The surface covered by this binder combined several helices of the target with two stretches of loop, one of them rich in proline. The target was a DUF2332 domain-containing protein from Euzebya, and the binder was a 70-residue minibinder that presented mainly beta strands to it. All structures and changes in binding came from computational modelling, and none was measured.

Target sequence: MTTMTLPPSAGRPATEADRSRLVARLRNQATSAADLGSPMYATLLRGAATDVDLGGPCWRVMSGFADQPDSQALPLRFMAGVHRLVLRRHAPALAMHYPSVGGTAGLEGLWSTFLSTVANHAEELIELTGLPCQTNEVGRSAALGPGLAWLAAQHDLPLHHREIGTSAGLNLRWDAFRYGTTDGTSTWGPADSPVDLVGHWVDPPTDLPTTVEVASREGCDPNLLDPASQDDRETLTAAVWADMPARHGRLKGALALAEAIPATTTRAGAGEWLADVLPDRPDGLTVVSHSVVWRYVPTDEQDAVIRLLDDVGGSATASSPLVWLRLEPRPPAMVYDGTPYPLLATTWPGGETVELGVAQAHGQDLRWSPRPFVPDS

Starting binder: GYDIDAELFQYGDNHYDVYFKVYDRDSGEDEEYIADVQYDERLKNFYAYPNFKLPPELAREFEEVVRELL

Our calculations indicated that L43Y and N51A, both in binder loops, favored complex formation. Ala51 packed against the target's Asn28 and made a backbone hydrogen bond to Ser32, where asparagine had only grazed the surface. The smaller side chain may have let the loop settle closer. Tyr43 lost leucine's contact with target Pro331. Both mutations were carried into the parent sequence, the best design so far.

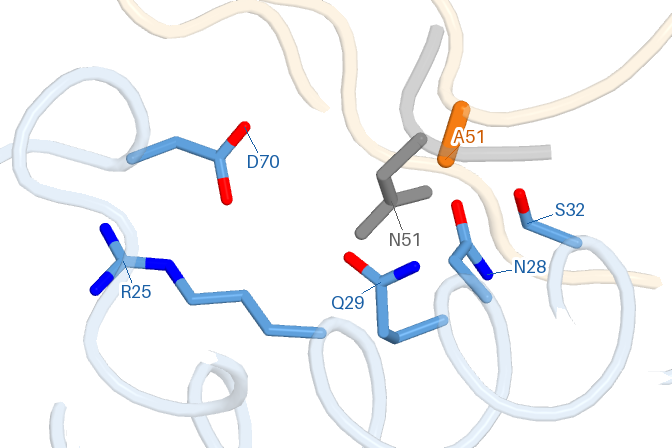
N51A near target Asn28, Gln29 and Ser32, with the old side chain gray, the new one orange and target residues blue. These views use one predicted model apiece and draw its polar contacts as dashes; a bond that most other predictions lack is treated as absent in the text.

Next to the parent sequence, the D17R, Y19W, I34S, F52K variant was predicted to bind far worse, and it could not be placed reliably. The binder's Asp17, on strand 2, had formed a salt bridge with target Arg25, so arginine there plausibly brought repulsion. Serine also removed most of the side chain that Ile34 had laid against the target's Arg25 and Asp70.

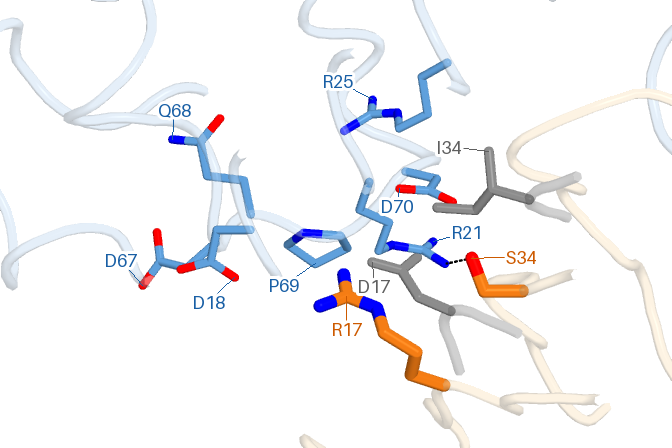
D17R and I34S near target Arg21, Arg25, Pro69 and Asp70.

With I34V, A48L, P50A and E63F, predicted affinity rose, and all four were kept. On the binder's helix, Phe63 covered the target's Pro332, Ala333 and Met334, a nonpolar patch that probably suited a ring better than glutamate. On strand 4, Leu48 made backbone hydrogen bonds to target Ala333 and Val335. Val34 added contact with target Arg21, while Ala50 gave up proline's packing. No mutation could be credited alone.

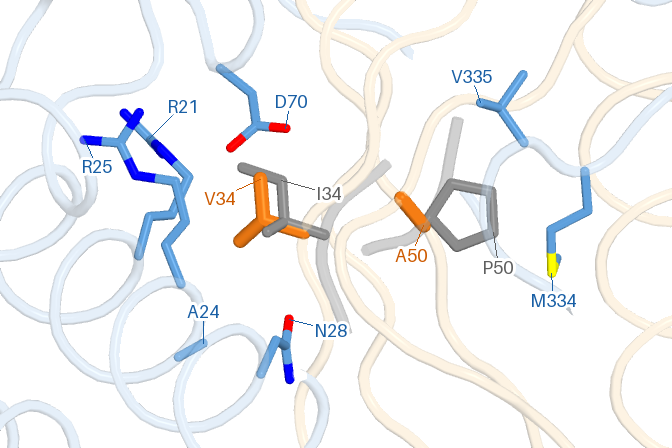
I34V and P50A near target Arg21, Arg25, Asp70, Met334 and Val335.

Due to L8F and Q10N, the modelled interaction was severely undermined. Neither strand 1 position touched the target steadily, before or after. Yet the binder shifted, and its Tyr11 and Tyr19 lost hydrogen bonds to the target's Ser71 and Ser20. The effect was presumably indirect, perhaps through the shape of the sheet.

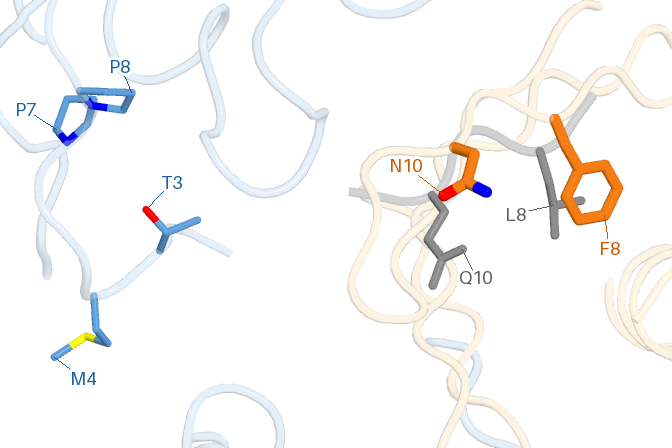
L8F and Q10N with target Thr3, Met4, Pro7 and Pro8.

The calculations indicated that A6H with N45F disfavored complex formation. Position 6, on strand 1, stayed out of contact. On strand 4, Asn45 had touched both Pro331 and Pro332 of the target, but phenylalanine reached only Pro331, so extra bulk bought no extra coverage. The binder's Gln38 also lost its hydrogen bond to the backbone of target Arg295.

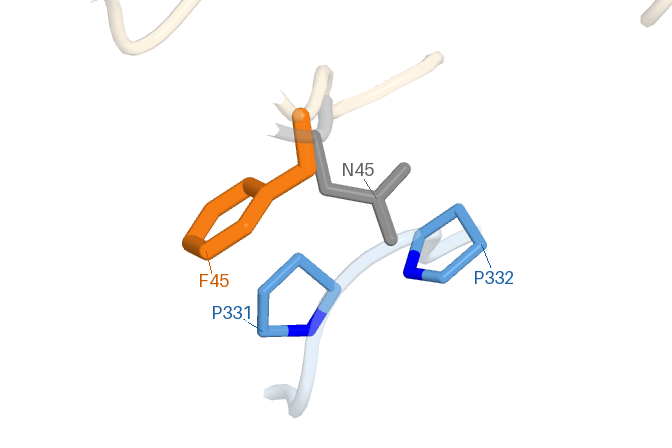
N45F beside target Pro331 and Pro332.

Compared with the parent sequence, the D36F, F46V variant was expected to bind far worse, and its position on the target was uncertain. Phenylalanine removed the charge that had paired Asp36, on strand 3, with target Arg295. The binder's Phe46 had bonded to target Ala333 through its backbone, which valine could also offer, so any harm there may have come from altered packing within the binder.

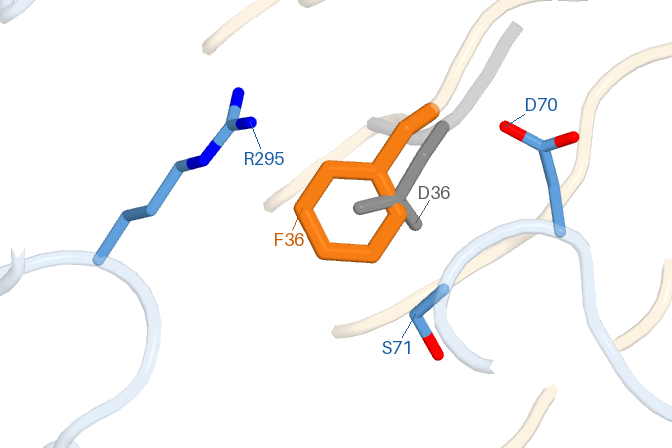
D36F near target Asp70, Ser71 and Arg295.

A35I and F52Q came next, and together they raised the computed affinity. Loop residue Phe52 had rested on the target's Asn28 alone, whereas glutamine reached Asn28, Thr31 and Ser32. A flexible, neutral amide seemed a good match for that polar helix face. Ile35, on strand 3, made no lasting contact. Both joined the parent sequence.

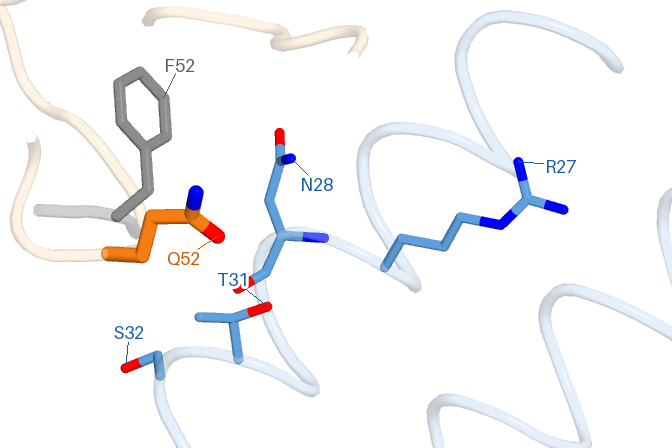
F52Q beside target Asn28, Thr31 and Ser32.

With F9L, Y47F, L48F and K53R, the predicted interaction was greatly weakened. Much looked the same: Leu9 still met target Arg21, Phe47 lay along the target's proline-rich loop, and Phe48 kept its backbone bonds. Arg53 lost lysine's packing on target Asp337, and the binder's Gln38 lost its bond to the Arg295 backbone. These modest changes did not fully explain the drop.

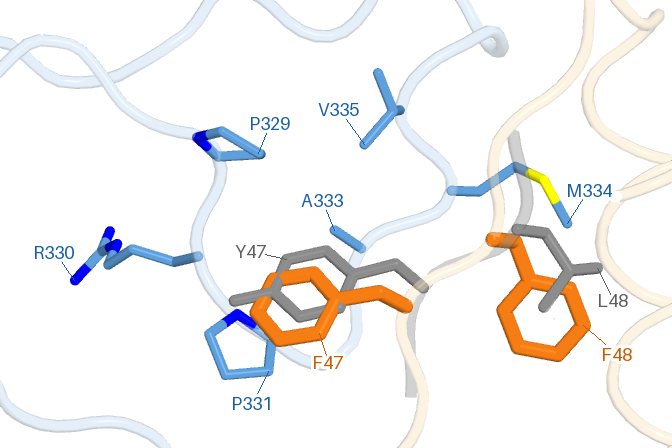
Y47F and L48F along target Pro329 to Pro331 and Ala333 to Val335.

The model indicated that F9W, Y49F, A59H and F62K strongly disfavored complex formation, leaving no trustworthy arrangement of the two chains. The binder's Phe9 had packed against target Arg21, and its Tyr49 against Arg295 and Val335. Helix positions 59 and 62 had only brushed target Met334, but swapping a phenylalanine for a charged lysine might have disturbed the binder's core.

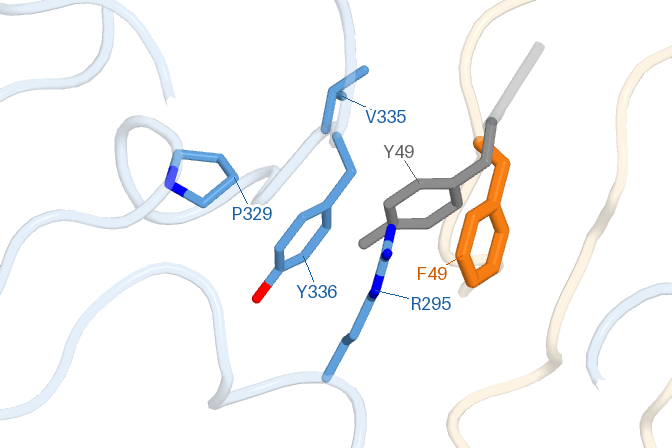
Y49F near target Arg295, Pro329, Val335 and Tyr336.

Next to the parent sequence, the H15D, N45D variant was predicted to bind about equally well, and it was not kept. On strand 2, position 15 lost its hydrogen bond to target Ser71, though the binder's Tyr11 gained one. Asp45 touched target Pro332 instead of Pro331, which the binder's Asp40 and Tyr43 now covered. Gains and losses apparently balanced.

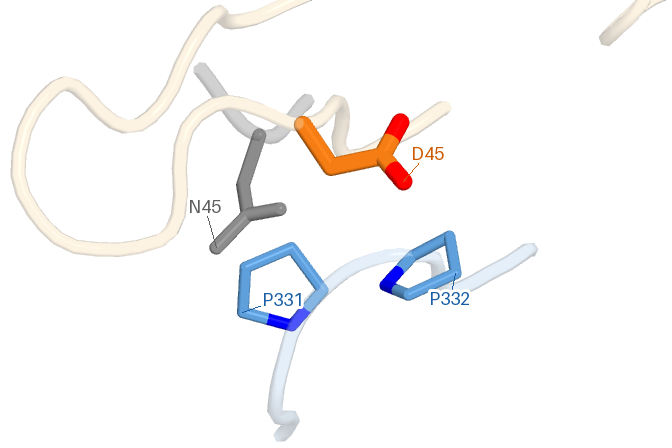
N45D beside target Pro331 and Pro332.

Under H15I, Y33R, D36E and F63R, modelled affinity fell sharply. Glu36 preserved the salt bridge to target Arg295, and Arg33 gained contact with Asn28. However, Ile15 could not hydrogen bond to target Ser71, and Arg63 lost the ring's contact with Pro332, plausibly because a charged group fitted that nonpolar patch poorly. The binder's Ala51 and Gln52 also slipped off Asn28.

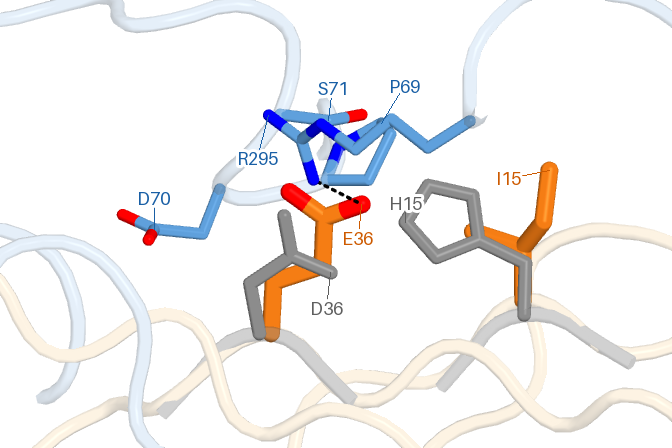
D36E and H15I near target Pro69, Asp70, Ser71 and Arg295.

Due to D17N, Y19W, N45V and Y49P, the computed interaction was badly undermined, and no dependable binding geometry emerged. The binder's Asp17 had hydrogen bonded to the backbone of target Asp70, and asparagine kept its size but not its charge. Trp19 enlarged a ring that had rested on target Arg21. Proline, lacking a backbone NH, could also have distorted strand 4.

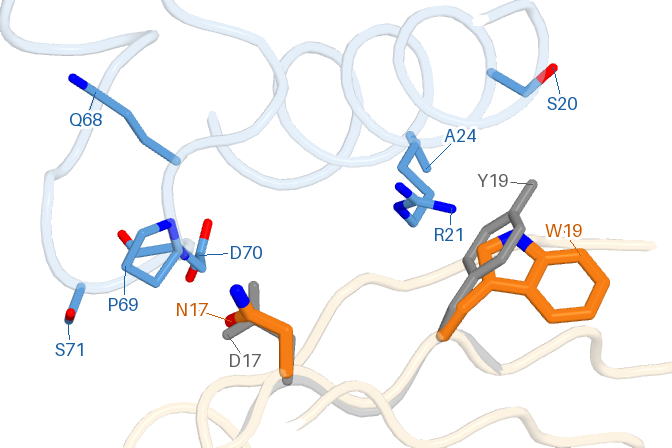
D17N and Y19W, laid onto the earlier design's pose, near target Arg21, Pro69 and Asp70.

Our calculations indicated that S27T, E32D, N45D and Y49H favored complex formation, and all were carried forward. His49 packed on the target's Val335 and Tyr336, leaving Arg295, which gained a hydrogen bond from the binder's Gln38 but lost its salt bridge to Asp36. Asp45 again moved to target Pro332. Asp32 kept the backbone bond to target Asn28, and Thr27 stayed out of contact. N45D had already appeared in a neutral variant, hinting that the other mutations contributed.

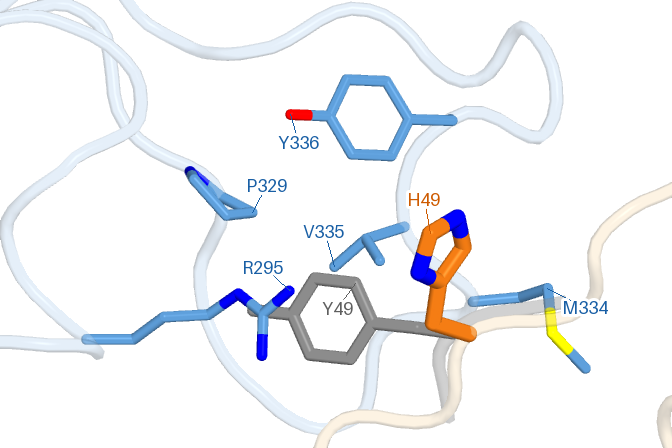
Y49H near target Arg295, Val335 and Tyr336.

Against this parent sequence, the D17K, Y47F variant was predicted to bind far worse and could not be positioned with confidence. Lysine reversed the charge of Asp17 and could not accept its hydrogen bond from the target backbone. Phe47 removed the hydroxyl from a tyrosine that had spanned the target's Arg295, Pro329, Arg330, Pro331 and Val335. Either could have been responsible.

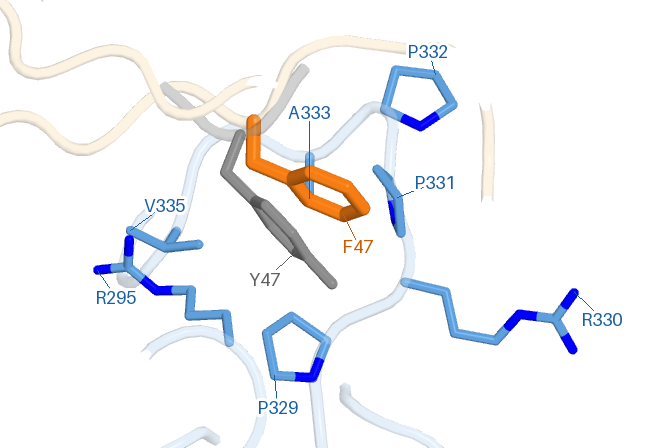
Y47F, laid onto the earlier design's pose, near target Arg295, Pro329, Pro331 and Val335.

With F9M and D17L, the expected affinity dropped steeply. Met9 lost the contact that phenylalanine had made with target Arg21, perhaps because a flat ring lies better against arginine. Leu17 gave up both the packing on target Pro69 and the bond to the Asp70 backbone. Nearby, strand 3 lost its backbone bonds to target Asn28.

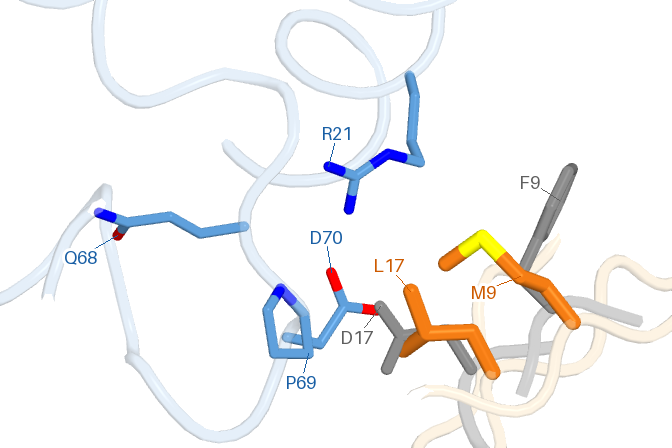
D17L and F9M near target Arg21, Pro69 and Asp70.

Due to Q52F and F63Y, the predicted interaction was much weakened. Phe52 still touched the target's Asn28 and Ser32 but lost Thr31. Tyr63 no longer held the target's Pro332, Ala333 and Met334, suggesting that even one added hydroxyl was unwelcome there, although the two mutations were not tested separately.

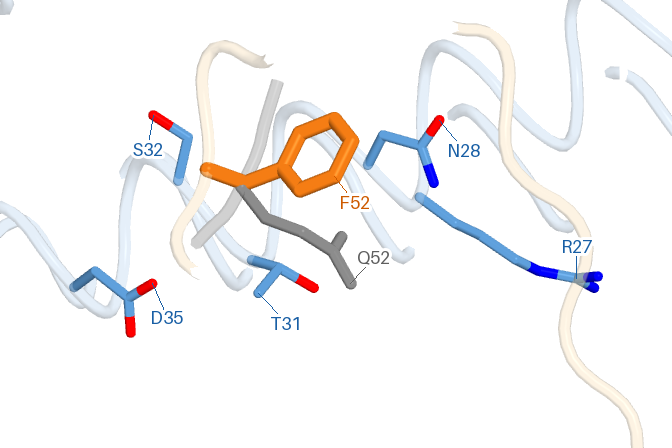
Q52F beside target Asn28, Thr31 and Ser32.

The best design overall carried L43Y, N51A, I34V, A48L, P50A, E63F, A35I, F52Q, S27T, E32D, N45D and Y49H. It was predicted to bind far better than the starting design, with a confidently modelled interface.

Final binder: GYDIDAELFQYGDNHYDVYFKVYDRDTGEDEDYVIDVQYDERYKDFYLHAAQKLPPELAREFFEVVRELL

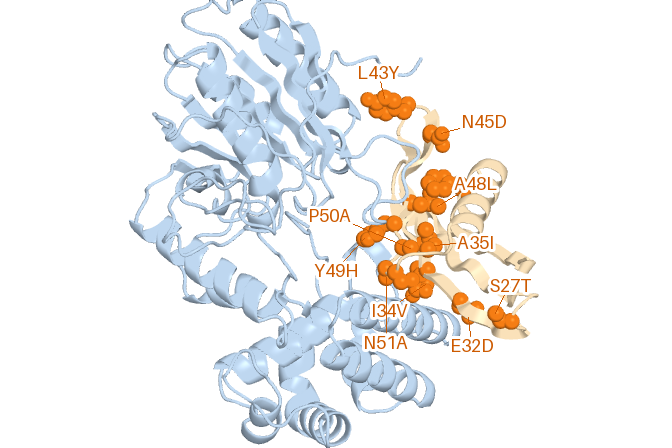
The whole final complex, with the target pale blue, the binder pale orange and side chains that differ from the start as orange spheres.

Because mutations always came in groups, the preferences at single positions remained inferences. Along the target loop from Pro329 to Tyr336, the predictions favored backbone pairing through binder positions 46 and 48, flanked by Tyr47 and His49, with a nonpolar Phe63 over Pro332 to Met334. On the target helix bearing Asn28, they favored backbone bonds from positions 32 and 34, a small Ala51 and a neutral, polar Gln52. Target Arg21 was best met by the binder's Phe9, Tyr19 and Val34, and the Asp70 backbone by Asp17. The binder's Gln38 and Arg42 supplied polar links to the target's Arg295, Gln302 and Asp303.

The predictions argued against replacing Asp17 or Phe9, since every variant that did so fared far worse. They also disfavored variants with tryptophan at 19, phenylalanine at 47, lysine or phenylalanine at 52, and arginine or tyrosine at 63. Even strand 1 positions 8 and 10, which made no steady contact with the target, appeared best left alone.